# A minibinder against [ribosomal protein bS18]-alanine N-acetyltransferase

The target is [ribosomal protein bS18]-alanine N-acetyltransferase from Enterococcaceae.

Target sequence: MNNKNLARQLKKVSDTIFEHGSPWTESQFESQLMQANTEIIYHCEDDEMIGYIICQRVLDEAELLLIGVIPSYKHRGIATQLLKDMCQRLKQKKVSHLFLEVRVKNIEAISFYDKHGFKELGIRKNYYKHPSDDAKIMQLEI

Starting binder sequence: NEETEARYLFLMNLFWAIYEYFEENGLDDKARAAYRIYKEFVRLMADGDGFTEEEIEEIFEEGREILKSFL

This is the structural model for those sequences.
Amino acid sequence: MNNKNLARQLKKVSDTIFEHGSPWTESQFESQLMQANTEIIYHCEDDEMIGYIICQRVLDEAELLLIGVIPSYKHRGIATQLLKDMCQRLKQKKVSHLFLEVRVKNIEAISFYDKHGFKELGIRKNYYKHPSDDAKIMQLEI
Amino acid sequence: NEETEARYLFLMNLFWAIYEYFEENGLDDKARAAYRIYKEFVRLMADGDGFTEEEIEEIFEEGREILKSFL
């Protein structure tokens, strides 16, 4: 699948995954996919993308940029599998730490990250702008 | 506006290229600094009208410092 076609699918599924619609435009997905340090794993059912995880490697670290599963497929362990597979890939690429930012009001996501061993490093005030929210910064040792 | 967003996009891509240069040459501290600025331009691309002028000026000043160390 070429990057333009993949970016289109990511945008489409993200409009369903995220409460406020996709956080990125199709063009932004394509731009991210063009970077050599981008790691992506996605899951399909019946040839339809239903979930994905995107990370960006930075030296011996990585950032979890986006993770999600469409609502009708939640609670089946898919997000857990995506995260586990990504961590295995990152470890194979000599990454030792995975970081993320998450809205402090996103209790479901924070609970998921806590369950998988992420630890809080700090809070960034007014990090998110639309709507305004603080960010919790979390780290996983891998 | 579109002109401002185009400028942020250009700077985002520039600092990614600077990150790659420093990383390729084993200059890890400089690479991390360039990556931090890259992220700030990514945030400006996403939510630029939510930033104060002071926040924007600070990002640009840090960017200029990285450029000086690159040259």

All structures and binding effects described here are computed, and none has been checked by experiment.

## Around target K129 and L59

With E55→W in its third helix, the binder is expected to bind far less tightly than the starting design. Binder E55 forms a salt bridge with target K129, and once it becomes tryptophan the binder can no longer be placed reliably on the target. The lost charge and the bulk of the indole are both plausible causes. The starting design remains the current lead.

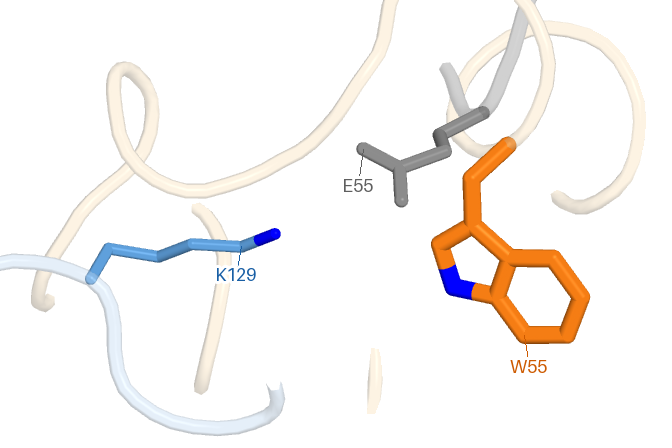
E55→W is overlaid on the earlier design's pose beside target K129, with the old side chain in gray, the new one in orange and the target in blue. Only one of the repeated predictions is pictured each time, with dashes for its possible hydrogen bonds; only those that persist from model to model count as bonds in the text.

Together, Y19→W and R32→L are predicted to weaken binding greatly. In the current lead, Y19 on helix 1 rests against target V58 and hydrogen-bonds to the backbone of target L59. R32 on helix 2 lies against that same leucine and forms salt bridges with target D60 and E61. The mutant has no dependable binding geometry and is dropped. Leucine cannot pair with the acids, and tryptophan lacks the tyrosine hydroxyl, so either substitution could be responsible.

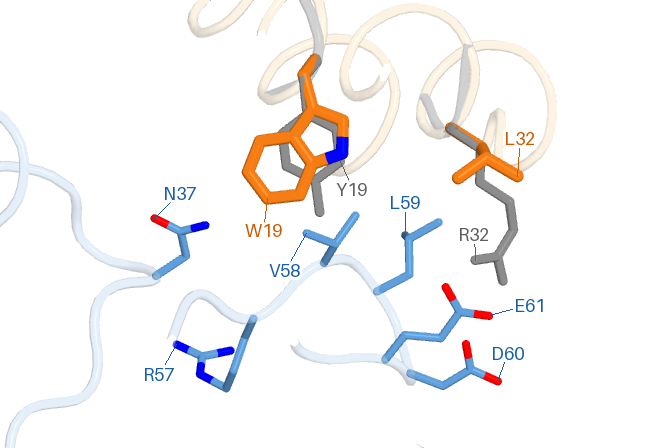
Y19→W and R32→L are overlaid on the earlier design's pose, near target N37 and the stretch from R57 to E61.

## Near target W24 and Q28

Against the target, the mutant carrying A46→R and F70→Y is predicted to perform better than the current lead. Binder A46, late in helix 2, has no lasting contact, whereas arginine reaches target W24 and Q28. Its long chain and flat guanidinium suit an aromatic ring and an amide. Position 70 on helix 3 stays off the target with either residue, and binder Y35 stops leaning on target Q56. The arginine is the more obvious explanation, though the two substitutions are not tested apart. Both are carried forward.

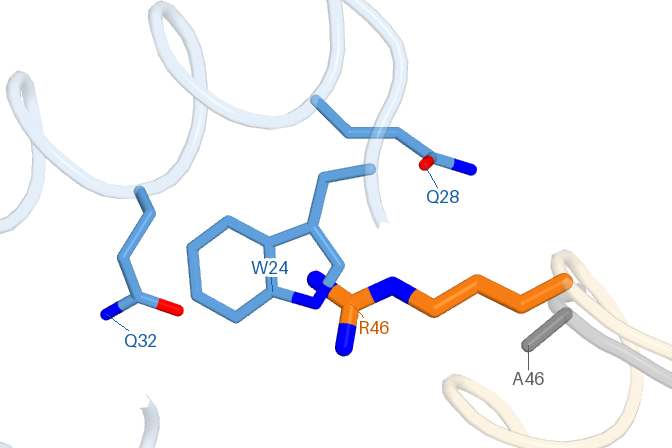
A46→R is shown with target W24, Q28 and Q32.

The binder is next modified through L9→K, and its computed affinity holds steady. In this design neither leucine nor lysine at this helix 1 position engages the target consistently, so there appears to be little to gain or lose. The current lead keeps L9.

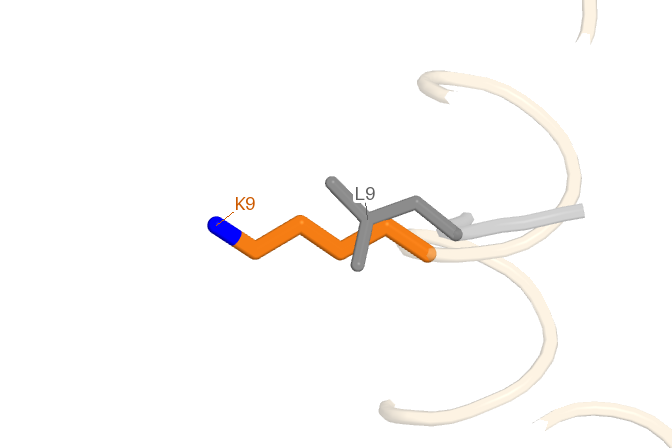
L9→K is shown with no target residue close enough to draw.

## The target's R124 to H130 segment

With F51→E in place, predicted binding is weaker than for the current lead. Binder F51, in the loop between helices 2 and 3, lies against target K129. Glutamate also touches that lysine but forms no salt bridge with it. The ring probably offers a better surface for the lysine's methylene groups, and it is retained.

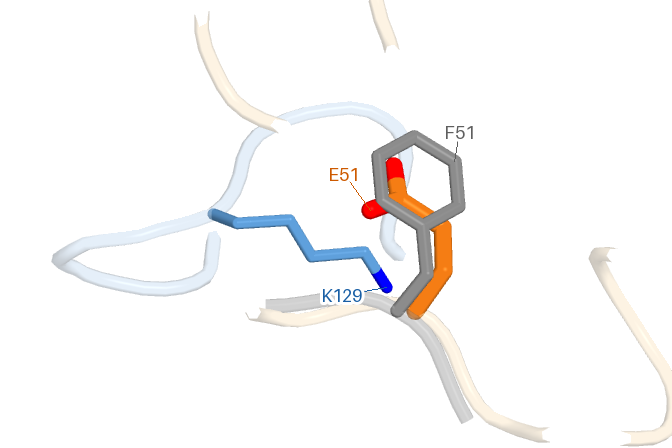
F51→E is shown beside target K129.

As far as modelled binding goes, E55→D is severely detrimental. Aspartate keeps the charge that pairs with target K129 and is only one methylene shorter, yet the complex no longer settles into a trustworthy arrangement. Taken with the tryptophan mutant, this suggests that the position needs both a negative charge and the reach of glutamate. E55 stays.

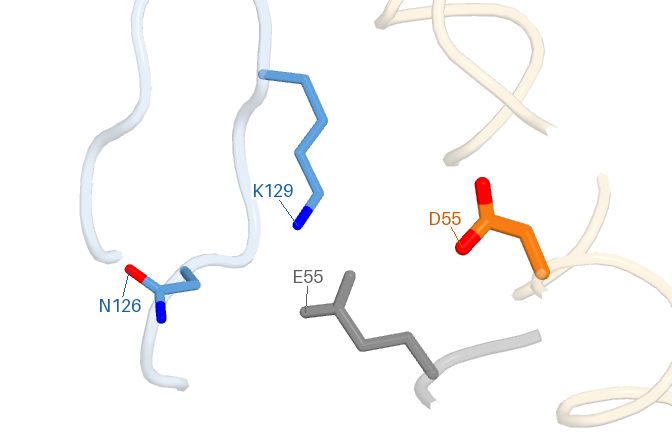
E55→D is overlaid on the earlier design's pose, with target N126 and K129.

With E40→A and F51→L, the binder is expected to bind less tightly. Alanine removes the salt bridge from helix 2 to target R124, while leucine still touches target K129. Other contacts go too: binder R46 leaves target Q28, binder D47 no longer rests on target K129, and binder D49 loses its hydrogen bond to target H130. The cost could come from the missing charge, the missing ring or both, and neither substitution is kept.

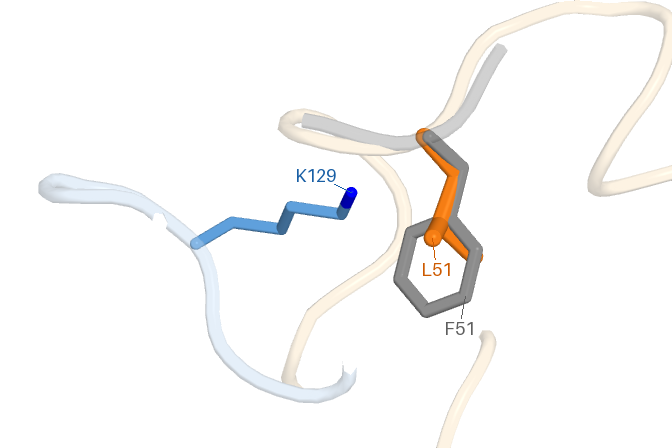
F51→L is shown beside target K129.

## Helix 2 and the loop before it

Y38→K is predicted to strengthen binding to the target. The tyrosine, in the middle of helix 2, hydrogen-bonds to target Q35. Lysine keeps that partner and adds target Q56. A flexible chain ending in an ammonium group can donate hydrogen bonds in several directions, which likely suits these neighboring glutamines better than a rigid phenol does. This mutant becomes the current lead.

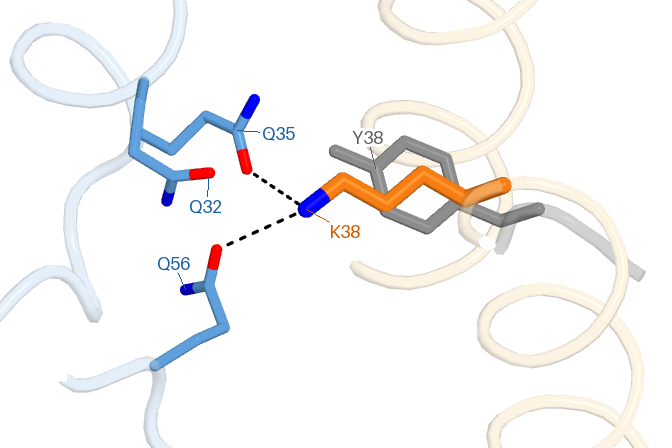
Y38→K is shown among target Q32, Q35 and Q56.

Against the target, the L27→E mutant is computed to perform better than the current lead. Binder position 27 lies in the loop between helices 1 and 2, and neither residue there holds a contact with the target. The changes appear elsewhere: binder L9 now lies against target Q28, binder N13 hydrogen-bonds to target S31, and binder K38 adds a hydrogen bond to target Q32, while binder R46 leaves target W24. The glutamate may act indirectly, by altering how the helices sit. It is carried forward.

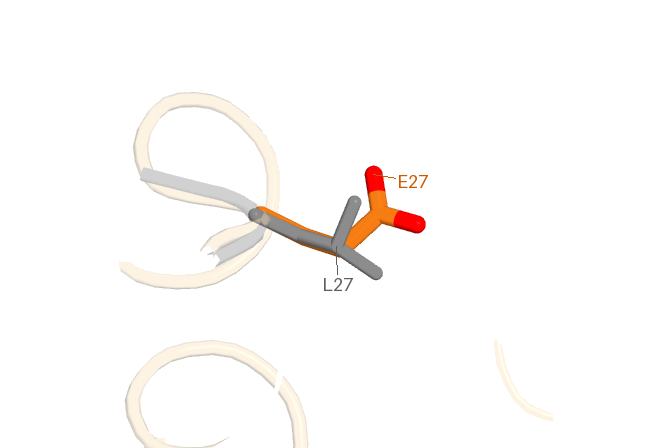
L27→E is shown with no target residue within drawing range.

When the binder is modified through K39→S and D49→T, its predicted affinity is essentially unchanged. Binder K39 forms salt bridges with target E63 and E101, whereas serine only grazes E63. Threonine at binder position 49 preserves the hydrogen bond to target H130 but not the packing against it. Binder N13 also loses its bond to target S31, and binder Y35 its packing against target E63. The contacts do not explain why these losses cost so little. Neither substitution is adopted.

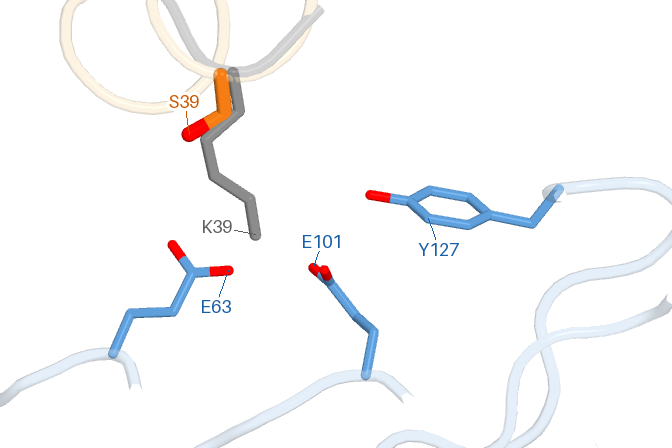
K39→S is shown with target E63, E101 and Y127.

## Along the target's S27 to Q32 helix

With L9→K and G63→L in place, modelled binding is far weaker than for the current lead. Binder position 9 trades its packing against target Q28 for a salt bridge to target E30, and position 63 on helix 3 remains off the target. Binder E5 now meets target S27, and binder Y8 meets target Q28 and S31. Meanwhile binder N13, K38 and M45 let go of target S31, Q32 and Q28, respectively. This looks like a shift of helix 1, perhaps because a leucine in place of glycine crowds the bundle. The pair is discarded.

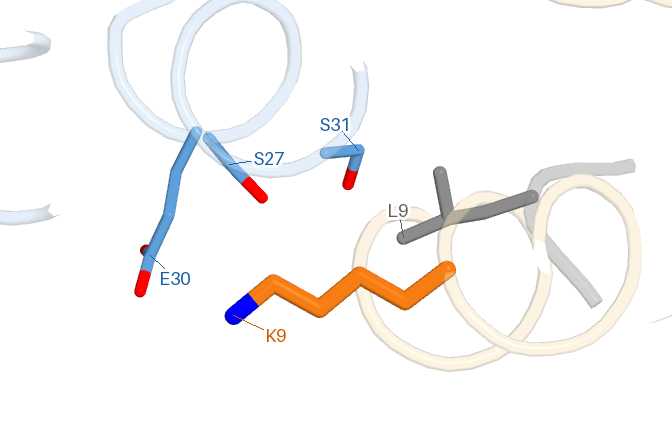
L9→K is shown with the old binder overlaid on the new pose, near target S27, E30 and S31.

For predicted binding, A34→V is strongly detrimental. Neither residue at this helix 2 position contacts the target steadily, but binder K38, one turn along, loses its hydrogen bonds to target Q32 and Q35. Binder M45 leaves target Q28 as binder Y8 arrives there, and binder E23 gains a hydrogen bond to target N37. Valine is β-branched and less comfortable in a helix than alanine, so it may disturb the scaffold that presents K38. A34 is retained.

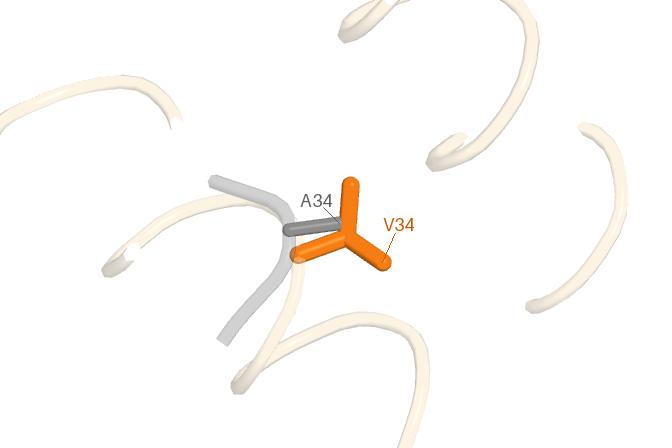
A34→V is shown with no target residue near enough to include.

With L9→K alone, the binder is expected to bind less tightly than the current lead. This substitution was neutral earlier, but since L27→E the leucine has had a contact with target Q28 to lose. Lysine only brushes target S27 and S31, and the hydrogen bonds from binder N13 to target S31 and from binder K38 to target Q32 disappear. Binder R46 also moves from target Y128 to W24. The penalty is smaller than when G63→L came along, which suggests that G63→L added harm of its own. L9 stays.

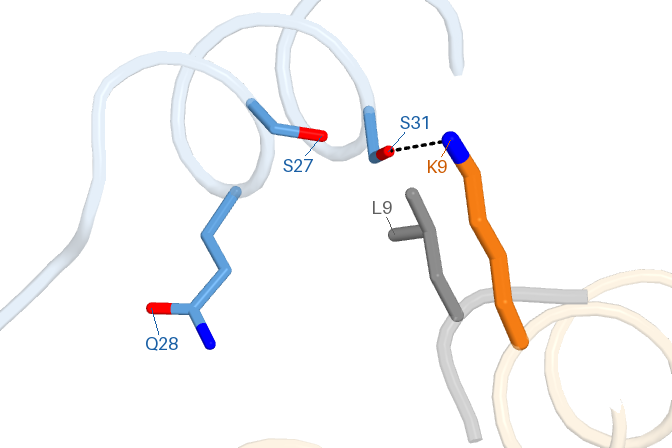
L9→K is shown with target S27, Q28 and S31.

Together, A6→R and T52→D are predicted to weaken binding sharply. Position 6 is in helix 1 and position 52 in the loop before helix 3, and neither holds on to the target before or after. Even so, binder N13, R46 and D47 lose contacts with target S31, Y128 and H130, respectively, while binder Y8 picks up target Q28 and binder M45 picks up target W24. The effect seems indirect and cannot be assigned to either substitution. Both are dropped.

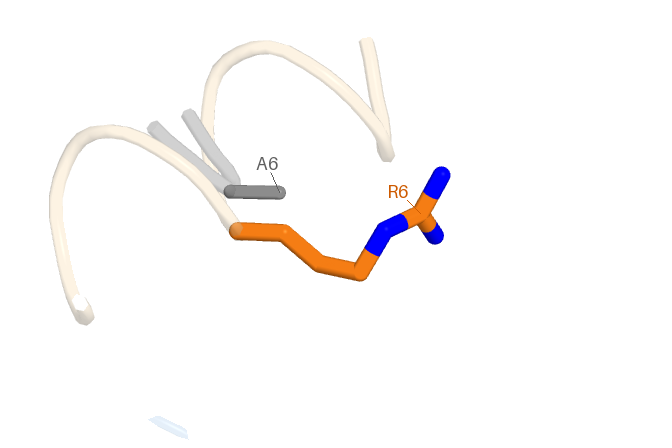
A6→R is shown with no target residue close enough to draw.

## Helix 1 and the bundle behind the interface

Against the target, the Y21→F mutant is predicted to perform on par with the current lead. Neither ring at this helix 1 position makes a persistent target contact, so the hydroxyl appears dispensable for binding. The current lead is unchanged.

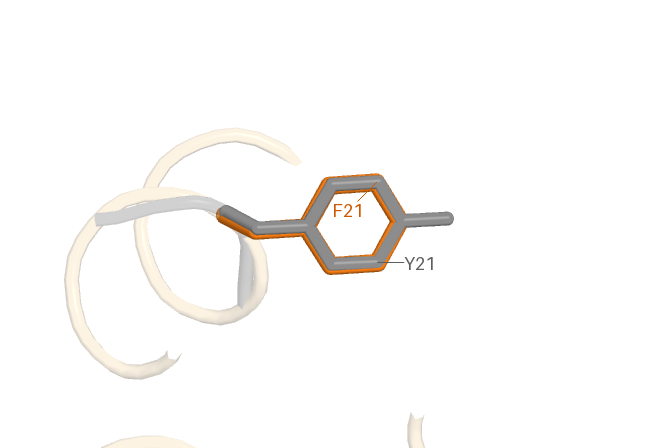
Y21→F is shown with no target residue within drawing range.

When the binder is modified through F15→I, its computed affinity falls steeply. Position 15 has no stable target contact with either residue, so the contacts offer no explanation. One possibility is that the ring supports helix 1 beside binder W16, which lies against the target around Q35 and N37, and that a smaller, branched side chain does this poorly. F15 is kept.

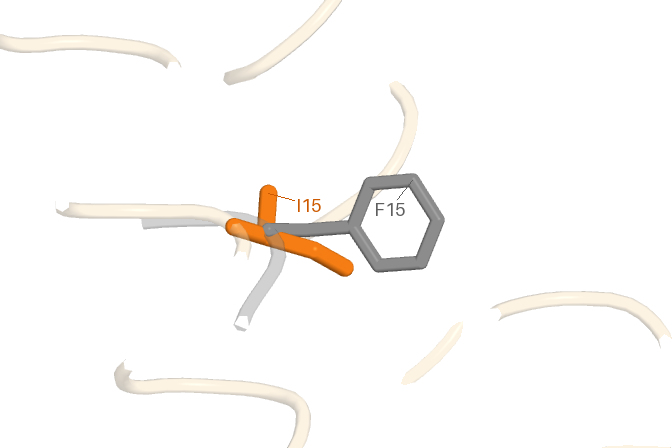
F15→I is shown with no target residue near enough to include.

With L9→T in place, predicted binding is weaker than for the current lead. Threonine gives up the contact with target Q28, and the rest echoes the lysine mutant: binder N13 and K38 lose their bonds to target S31 and Q32, and binder R46 moves from target Y128 to W24. Since a long charged residue and a short polar one behave alike, leucine's nonpolar bulk is probably what seats this part of helix 1. It is retained.

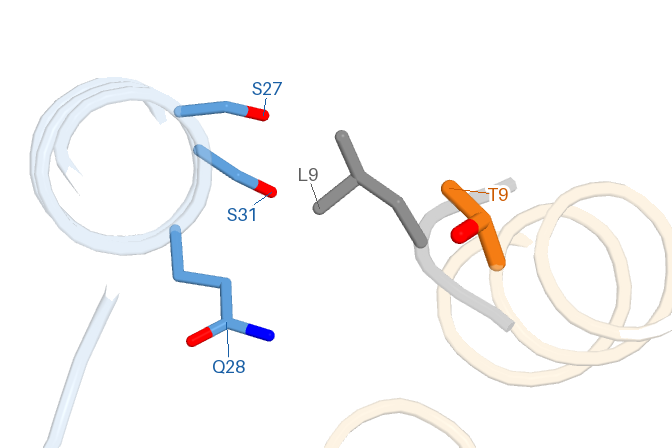
L9→T is shown with target S27, Q28 and S31.

As far as modelled binding goes, F15→I combined with I56→V is detrimental. Neither position 15 nor position 56, on binder helix 3, engages the target in either form. The loss is milder than with F15→I alone, so the valine may partly compensate within the bundle, though no target contact shows how. The pair is not kept.

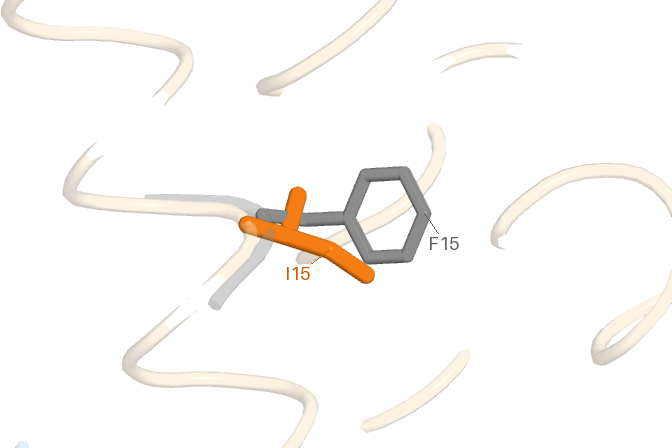
F15→I is shown in the double mutant, with no target residue close enough to draw.

With I37→L in helix 2 and E61→R in helix 3, the binder is expected to bind about as tightly as the current lead. Both binder positions stay clear of lasting target contact. Binder K38 loses its hydrogen bond to target Q35, which suggests that this bond alone is not decisive. Neither substitution is adopted.

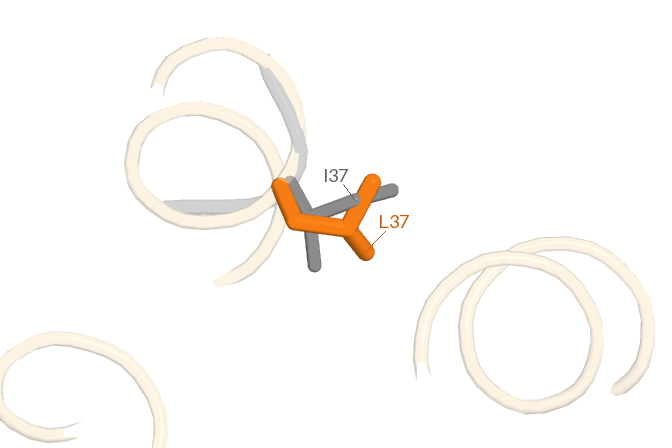
I37→L is shown with no target residue within drawing range.

## The interface as a whole

The best design overall carries L27→E, Y38→K, A46→R and F70→Y. It is predicted to bind far better than the starting design, and its interface is modelled with confidence.

Final binder sequence: NEETEARYLFLMNLFWAIYEYFEENGEDDKARAAYRIKKEFVRLMRDGDGFTEEEIEEIFEEGREILKSYL

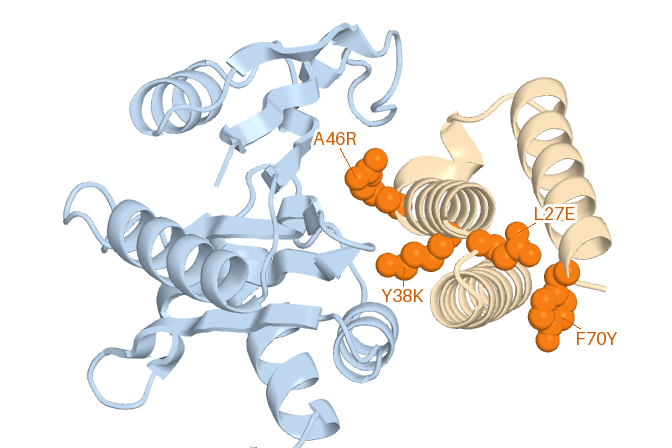
The final complex is shown with the target in pale blue, the binder in pale orange and the side chains that differ from the start as orange spheres.

The predictions favor a binder that lays helix 2 across the target and matches each patch it meets. At target K129, they favor a full-length glutamate at binder position 55 and phenylalanine at 51. Nearby, binder D47, D49 and G50 engage target K129 and H130, binder R43 and R46 lie against target Y127 and Y128, and binder E40 pairs with target R124. At the target's V58 to E61 stretch, the favored arrangement has binder Y19 for packing and a backbone hydrogen bond, and binder R32 for the acids, although these two were only changed together.

Between those patches, the predictions favor a flexible hydrogen-bond donor, lysine, at binder position 38 among target Q32, Q35 and Q56, with the aromatic binder residues W16 and Y35 present throughout. Leucine is preferred at binder position 9 once it meets target Q28, a contact that appears with glutamate at binder position 27. The salt bridges of binder K39 look more expendable, at least alongside D49→T.

The predictions disfavor shortening or enlarging binder E55, putting an acid at position 51, or making an engaged L9 polar. They also caution against treating residues outside the interface as free to change: β-branched replacements for binder F15 and A34 each carry a large predicted cost, although neither position holds a contact with the target.